The target was the J domain of DnaJ homolog dnj-2 from Caenorhabditis elegans.

Target sequence: NCYDVLEVNREEFDKQKLAKAYRALARKHHPDRVKNKEEKLLAEERFRVIATAYETLKDDEAKTNYDYYL

Starting antibody Fv, numbered sequentially along each chain: VH: QVQLQQSGPRLVRPSQTLSLTCAISGDSITNSLVSWNWIRQSPSRGLEWLGYTYYRSKWYNDYAVSVKSRITVNPDTSRNQFTLQLNSVTPEDTALYYCARFNLVRGLAYWGQGTLVTVSS VL: QSALTQPASVSGSPGQSITISCTGTSSNIGRDDVVSWYQQHPDKAPKVLLYYENKRLSGVSSRFSGSKSGNTASLTISGLQAEDQADYHCSSETDDERTVFGGGTKLTVL

Structure prediction before any mutation:
């Protein structure tokens, strides 16, 4: 789920901690950090998963909706 | 190679809307790894970030507080370009306008050529 | 006023090392926010020199290096050359994913 992807605690949710966790993970898994073409494709997919989880949790309405169906 | 080519009018009258276009080659405007930004530069304020748009399953925007009430940045996927619209301009909006691509590990590494826009009667 | 403070000008002679400062606050530079440095020659768009953990971008000379201590980031140019004469801008990212720039520093090479 999005909380697991971003390695953040649902019960202690804080937008500032969310943004920090996102940037750390997004930079760590960024495709521009790898030289190998195959590894770049895997990194692009990982980055999309991280970025999508972030967009889901950072917007109050999207997060409320996500949490309802969790 | 990623290239950003700007176009738009260089003279705008006060109270009108400033509109600029940034055409992208060598990349897709829907590239989810980047954001598409407008920045302006004037002697009095230096470089000033104005706003961005980016795509991750849907379009997202954010804008600098100083212009938030007057600015829109719009993507155009069919033309692979994005636009700046700044409403109700005054002479204080006279500046050299740039579009630029941002990513989290290289920063603002690709810039358009710049468009000097003068706001004057 | 710019959110990040840079000296208006700095000068040096060929072969010297010079340092350009960029001072912010505990809520941007002091929070380990990413600081980047851009070089801008007259009539040209800015060119990124350093980004993320003071890493030089591809094609940027090793004469350019960055450091950060407290609320101040610094760009050091060693072995100063005539072509280094340009404007230098620092920037930082805010927590809400916006970019702020310093006021810029004009470097003159004598």
């Amino acid at each position: 789920n999005c909380y697991d992807v971003l390695e953040v605690n649902r019960e202690e949710f804080d937008k500032q901690k969310l943004a920090k966790a996102y940037r750390a993970l997004a930079r760590k898994h960024h495709p521009d950090r790898v030289k190998n073409k195959e590894e770049k494709l895997l990194a692009e997919e990982r980055f999309r998963v991280i970025a999508t989880a972030y967009e889901t949790l950072k917007d109050d309405e999207a997060k409320t909706n996500y949490d309802y169906y969790l | 190679q990623v290239q950003l080519q700007q176009s738009g009018p260089r003279l705008v009258r006060p109270s009108q809307t400033l509109s600029l276009t940034c055409a992208i080659s060598g990349d897709s405007i829907t590239n989810s790894l980047v954001s598409w930004n407008w920045i302006r530069q004037s002697p009095s304020r230096g470089l000033e970030w104005l706003g961005y748009t980016y795509y991750r399953s849907k379009w997202y925007n954010d804008y600098a507080v100083s212009v938030k009430s007057r600015i829109t940045v719009n993507p155009d996927t069919s033309r692979n370009q994005f636009t700046l619209q700044l409403n109700s301009v005054t002479p204080e909006d006279t500046a050299l306008y740039y579009c630029a691509r941002f990513n989290l590990v290289r920063g603002l590494a690709y810039w358009g050529q710049g468009t000097l826009v003068t706001v004057s009667s | 006023q710019s959110a990040l403070t840079q000296p208006a000008s700095v000068s040096g002679s060929p072969g010297q090392s010079i340092t350009i400062s960029c001072t912010g606050t505990s809520s941007n530079i002091g929070r380990d926010d990413v600081v980047s440095w851009y070089q801008q020659h007259p009539d040209k768009a800015p060119k990124v020199l350093l980004y993320y953990e003071n890493k030089r971008l591809s094609g940027v000379s090793s004469r350019f290096s960055g450091s950060k201590s407290g609320n101040t980031a610094s760009l050091t140019i060693s072995g100063l050359q005539a072509e280094d004469q340009a404007d230098y801008h620092c920037s930082s990212e805010t927590d809400d994913e916006r970019t702020v720039f310093g006021g810029g520093t004009k470097l003159t090479v004598l």

All structures were modeled, and their effects on binding were estimated rather than measured.

## Mutant 1: light 52

The mutation was Y to Q at light position 52, in CDR-L2, where the tyrosine had rested against target R27. Computed binding went down, and the starting design remained the parent. The glutamine hydrogen-bonded to target R33 instead, while R27 exchanged several side-chain partners for the CDR-L1 backbone. The ring had probably helped hold that arginine in place.

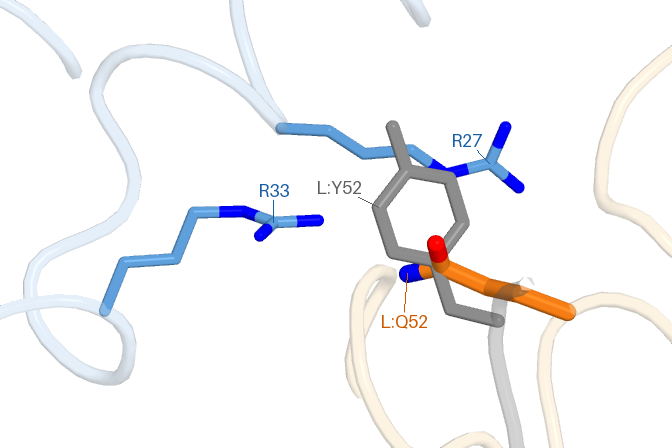
Y to Q at light 52 with target R27 and R33, showing the old side chain in gray, the new one in orange and target residues in blue. Only one of the repeated predictions is pictured each time, with dashes for its possible hydrogen bonds; the text counts only contacts that most of the models share.

## Mutant 2: heavy 56, light 31 and 55

This mutant combined R to S at heavy position 56, R to D at light 31 and K to F at light 55. Heavy R56, in CDR-H2, had hydrogen-bonded to target Y22, touched A51 and formed a salt bridge with E55. Light R31 had grazed target Q16, and light K55 had sat near the like-charged target R33.

Predicted affinity decreased sharply. The serine hardly reached the target, and neither new light residue made a lasting contact. Losing heavy R56 was the likeliest cause, though this mutant did not isolate it.

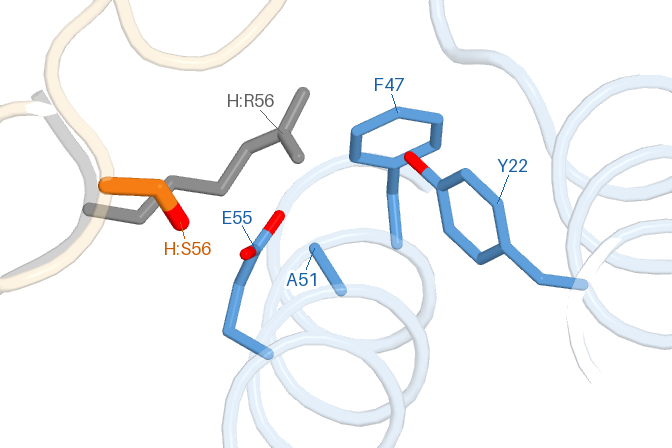
R to S at heavy 56, with target Y22, F47, A51 and E55.

## Mutant 3: light 93

E to W at light position 93 replaced a CDR-L3 glutamate that had formed a salt bridge with target R27. It was predicted to diminish binding greatly. The tryptophan lay against target R23, and heavy L104 lost its hold on target R27. A bulky, neutral ring apparently could not replace an acid beside these arginines.

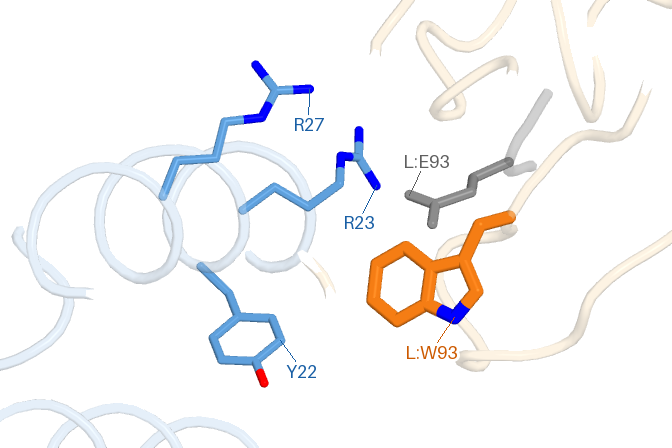
E to W at light 93, with target Y22, R23 and R27.

## Mutant 4: heavy 105

In CDR-H3, V to R at heavy position 105 changed a residue that had nestled against target H30. Computed binding went down steeply. The arginine still touched H30 but brought its positive charge up to target R33, and neighboring heavy L104 lost its backbone hydrogen bond to target R27. Repulsion and added bulk probably disturbed the loop.

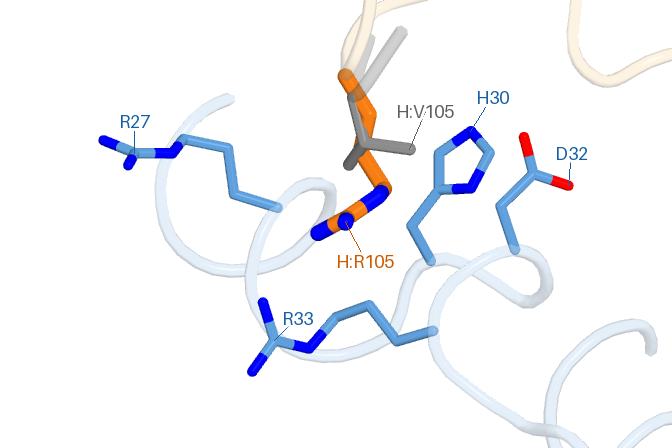
V to R at heavy 105, with target R27, H30, D32 and R33.

## Mutant 5: light 51

Y to W at light position 51 altered a framework residue that had hydrogen-bonded to target R27. Predicted affinity decreased. The tryptophan made no consistent contact, and heavy L104 let go of target R27 and F47. New salt bridges from CDR-L1 seemingly did not repay these losses.

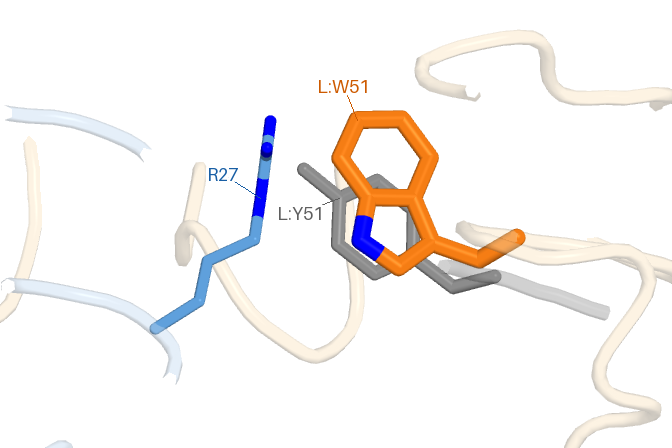
Y to W at light 51, with target R27.

## Mutant 6: light 97

The mutation was E to I at light position 97, in CDR-L3. The glutamate had leaned on and hydrogen-bonded to target Y54, and paired with target K58. Computed binding went down. Isoleucine contacted target Y22, R23 and Y54, but its nonpolar contact was probably worth less than the polar bonds given up.

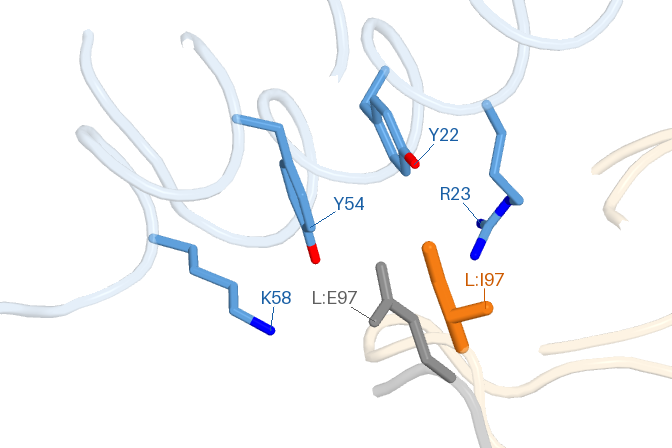
E to I at light 97, with target Y22, R23, Y54 and K58.

## Mutant 7: heavy 60

Y to K at heavy position 60 replaced a CDR-H2 ring that had lain against target E55. Predicted affinity was essentially unchanged, and the parent was kept. The lysine formed a salt bridge with E55, but losses elsewhere, including the bridge from light E97 to target K58, may have canceled any benefit.

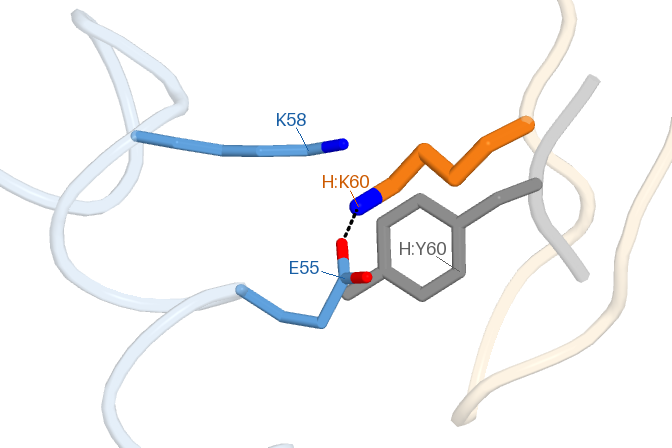
Y to K at heavy 60, with target E55 and K58.

## Mutant 8: heavy 105, light 95 and 97

V to I at heavy position 105 came with D to I at light 95 and E to F at light 97. The valine had touched target H30, the aspartate had hydrogen-bonded to target Q16, and the glutamate had engaged target Y54 and K58.

Computed binding went up, and this mutant became the parent. Heavy I105 reached target R27 as well as H30, light I95 met target K15 and Q16, and light F97 settled among target Y22, R23 and Y54. Light E93 switched from target R27 to R23. Broader nonpolar contact probably helped. An aromatic ring might have suited the target tyrosines better than the isoleucine of mutant 6, but no single mutation could be credited.

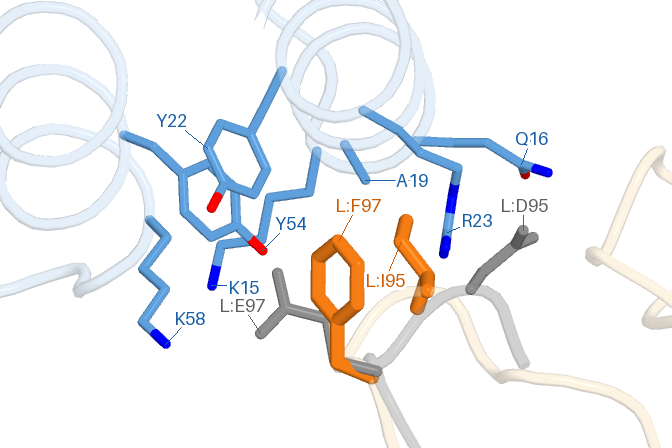
E to F at light 97 and D to I at light 95, with target K15, Q16, A19, Y22, R23, Y54 and K58.

## Mutant 9: light 93

E to G at light position 93 removed the side chain that now paired with target R23. Predicted affinity decreased greatly. Glycine made no lasting contact, and the binder shifted on the target. Since a very large and a very small replacement both fared badly, the negative charge seemed to be what mattered.

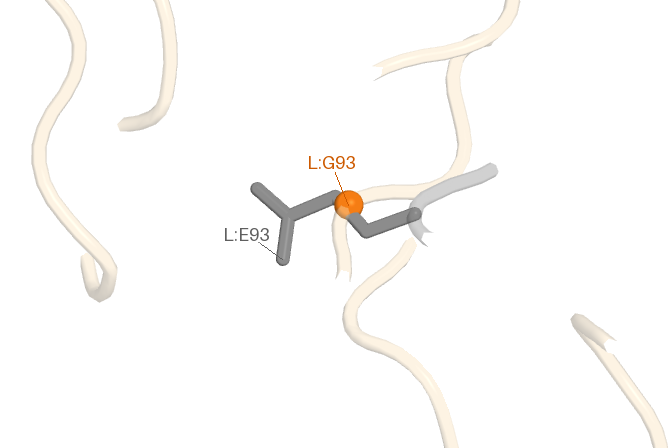
E to G at light 93, with the parent superimposed on the mutant's pose.

## Mutant 10: light 31, 95 and 97

The light chain received R to D at position 31, I to G at 95 and F to K at 97. The arginine had hydrogen-bonded to target Q16, the isoleucine had touched target K15 and Q16, and the phenylalanine had covered target Y22, R23 and Y54.

Together they were predicted to diminish binding severely. The binder could not be placed reliably, so no new contacts could be read. Stripping nonpolar surface from CDR-L3 while adding a lysine near basic target residues was a plausible cause.

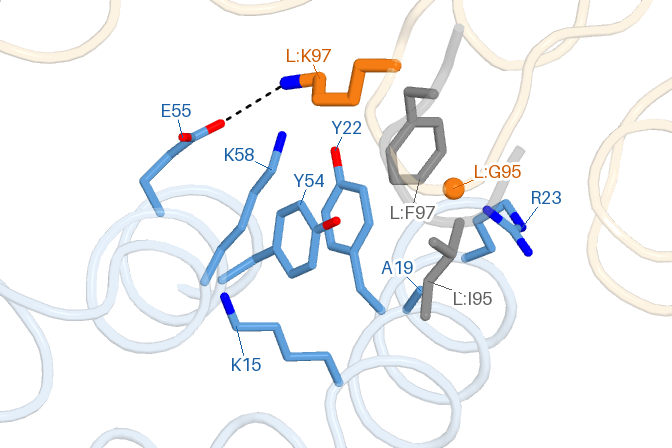
F to K at light 97 and I to G at light 95, with target K15, A19, Y22, R23, Y54, E55 and K58.

## Mutant 11: heavy 56

R to E at heavy position 56 reversed the charge of the residue that had engaged target Y22, A51 and E55. Computed binding went down sharply. The binder adopted a different pose, with the glutamate touching target A19 and hydrogen-bonding to target Y54. An acid facing target E55 probably made the original arrangement unfavorable.

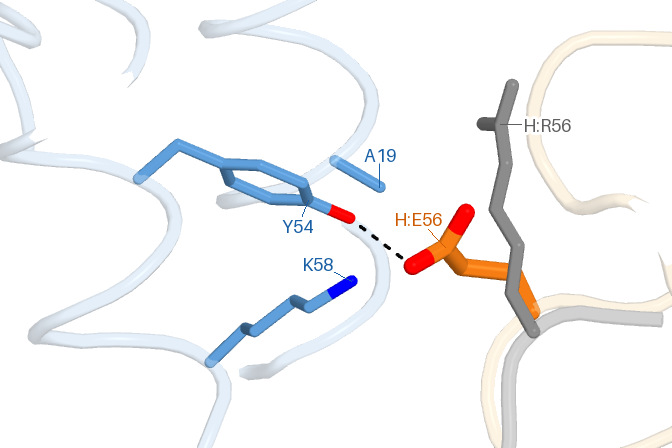
R to E at heavy 56, with target A19, Y54 and K58 and the parent superimposed on the mutant's pose.

## Mutant 12: heavy 104, light 96 and 97

This mutant carried L to I at heavy position 104, D to S at light 96 and F to Y at light 97. The leucine had fitted against target Y22 and F47, its backbone hydrogen-bonding to R27. The aspartate had lacked a regular partner, and the phenylalanine had contacted target Y22, R23 and Y54.

Predicted affinity decreased. Heavy I104 kept the backbone bond but left the aromatic residues for target R23 and R27. Light S96 only brushed target Y54, and neither light Y97 nor light E93 retained its position's interaction with target R23. Isoleucine's earlier branching or tyrosine's hydroxyl could each have spoiled the fit.

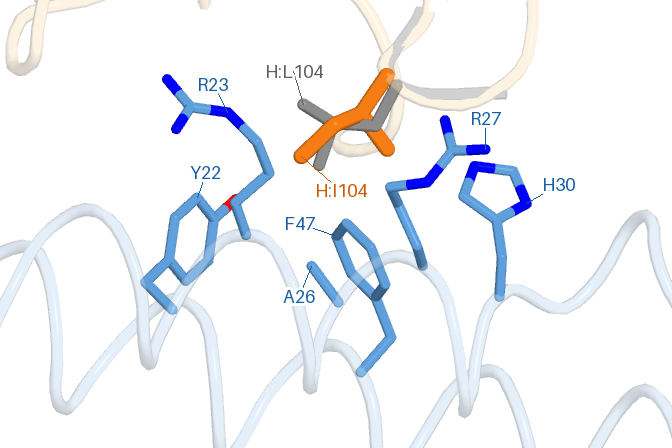
L to I at heavy 104, with target Y22, R23, A26, R27, H30 and F47.

## Mutant 13: heavy 60, light 33

Y to R at heavy position 60 was paired with D to G at light 33, in CDR-L1. The tyrosine had rested on target E55, while the aspartate had made no consistent contact. The pair was predicted to boost binding slightly and was carried forward. The arginine kept the E55 contact and added a salt bridge, and the glycine found no partner. Lysine had made that bridge without benefit, so the small gain could not safely be assigned to charge.

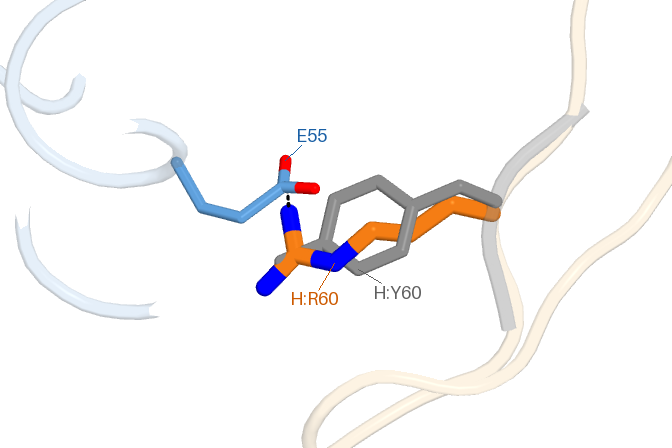
Y to R at heavy 60, with target E55.

## Mutant 14: light 31

R to D at light position 31 replaced a CDR-L1 arginine that had touched and hydrogen-bonded to target Q16. Predicted affinity increased slightly, making this the new parent. The aspartate had no lasting contact, but neighboring light D32 gained a backbone hydrogen bond to target R23. A more acidic loop may have suited this basic helix. The large losses in mutants 2 and 10 therefore probably came from their other mutations.

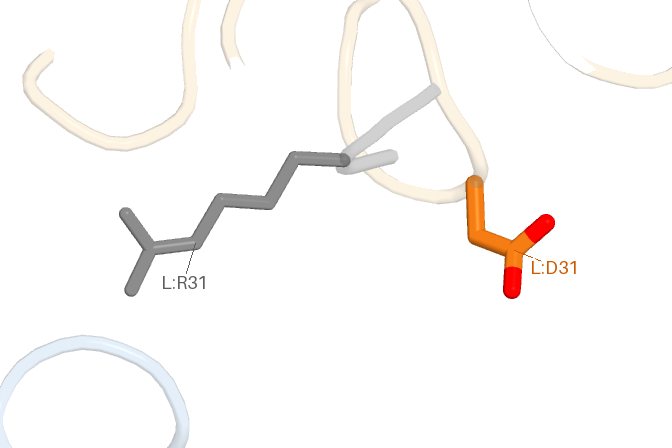
R to D at light 31, with the parent superimposed on the mutant's pose.

## Mutant 15: heavy 106

The mutation was R to Y at heavy position 106, where the CDR-H3 arginine had formed a salt bridge with target D32. Computed binding went down a long way. The tyrosine only skimmed that aspartate, suggesting that the site needed arginine's charge or reach.

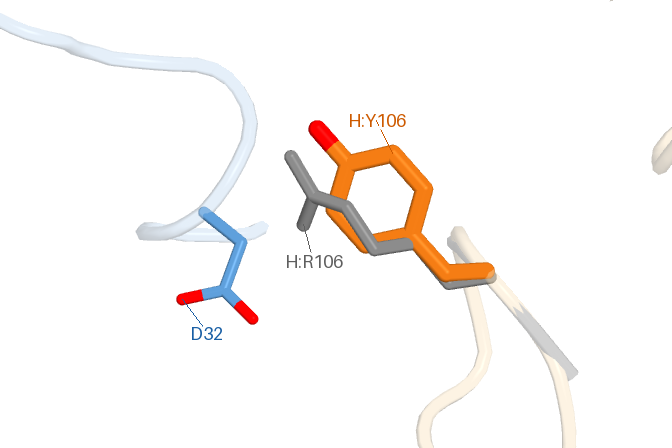
R to Y at heavy 106, with target D32.

## Mutant 16: heavy 54, 56 and 60

CDR-H2 received Y to S at heavy position 54, R to S at 56 and R to Y at 60. All three old residues had converged on target E55, with heavy Y54 also hydrogen-bonding to target K58 and heavy R56 to target Y22.

Predicted affinity decreased steeply. Heavy S54 lost contact, heavy S56 scarcely reached target A51 and T52, and heavy Y60 touched target E55 without a salt bridge. Dismantling the polar network around that glutamate was the likely cause.

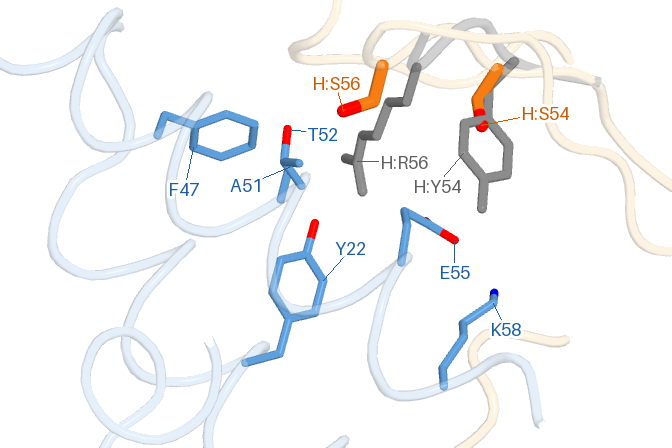
R to S at heavy 56 and Y to S at heavy 54, with target Y22, F47, A51, T52, E55 and K58.

## Mutant 17: heavy 60

R to Y at heavy position 60, this time alone, replaced an arginine that had paired with target E55. Computed binding stayed about level, and the parent was retained. The tyrosine still touched E55, but the salt bridge was gone, as was the one from heavy R106 to target D32. This tolerance pointed to the serines as the problem in mutant 16, and suggested that a lost bridge did not fully explain mutant 15.

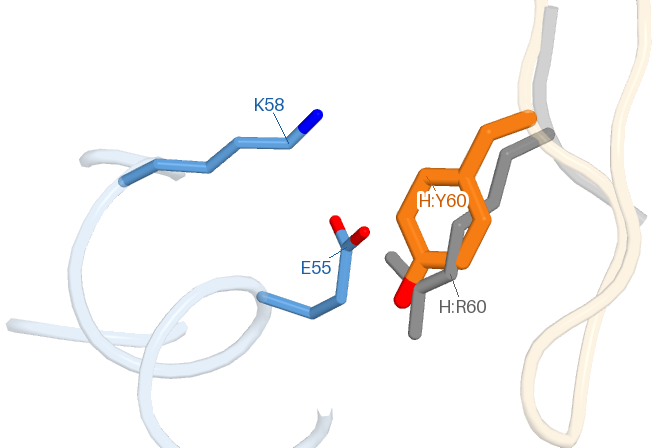
R to Y at heavy 60, with target E55 and K58.

## Mutant 18: light 32 and 95

D to Q at light position 32 accompanied I to T at light 95. The aspartate had made a salt bridge with target K20 and a backbone hydrogen bond to target R23, and the isoleucine had lain along target Q16, A19 and K20. The mutations were predicted to diminish binding slightly. Both new residues made only glancing contacts, so either the lost charge or the smaller nonpolar surface could have been responsible.

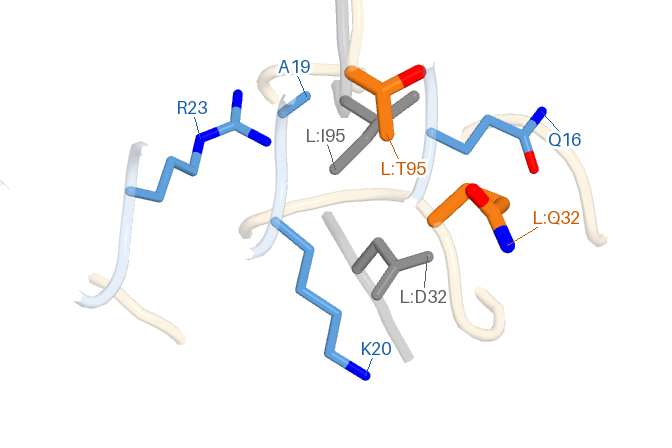
I to T at light 95 and D to Q at light 32, with target Q16, A19, K20 and R23.

## What the predictions favored

Mutant 14 was the best design, with predicted affinity far above that of the start. It carried heavy R60 and I105 and light D31, G33, I95 and F97.

Final sequence: VH: QVQLQQSGPRLVRPSQTLSLTCAISGDSITNSLVSWNWIRQSPSRGLEWLGYTYYRSKWRNDYAVSVKSRITVNPDTSRNQFTLQLNSVTPEDTALYYCARFNLIRGLAYWGQGTLVTVSS VL: QSALTQPASVSGSPGQSITISCTGTSSNIGDDGVVSWYQQHPDKAPKVLLYYENKRLSGVSSRFSGSKSGNTASLTISGLQAEDQADYHCSSETIDFRTVFGGGTKLTVL

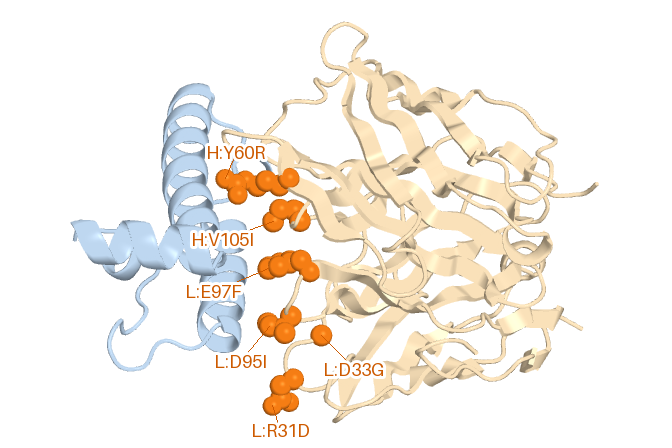
The final complex, with the target in pale blue, the binder in pale orange and side chains that differ from the start as orange spheres.

The predictions favored a binder that matched the target's charges region by region. On the heavy chain, this meant arginine at 56 facing target E55, supported by hydrogen bonds from heavy Y54, and arginine at 106 facing target D32. Heavy 60 was permissive, accepting tyrosine, lysine or arginine. On the light chain, it meant glutamate at 93 beside target R23 or R27 and, more modestly, an acidic CDR-L1 near target K20 and R23.

Nonpolar side chains completed the favored interface: heavy L104 against target Y22 and F47, heavy I105 against target H30, light I95 along target Q16, A19 and K20, and light F97 among target Y22, R23 and Y54. These preferences came mostly from combined mutations and were individually less certain. The tyrosines at light 51 and 52 also outperformed their replacements.

The predictions argued against shortening heavy R56 or reversing its charge, replacing light E93 or heavy R106 with neutral residues, placing a positive charge at heavy 105 beside target R33, and stripping the nonpolar side chains from CDR-L3.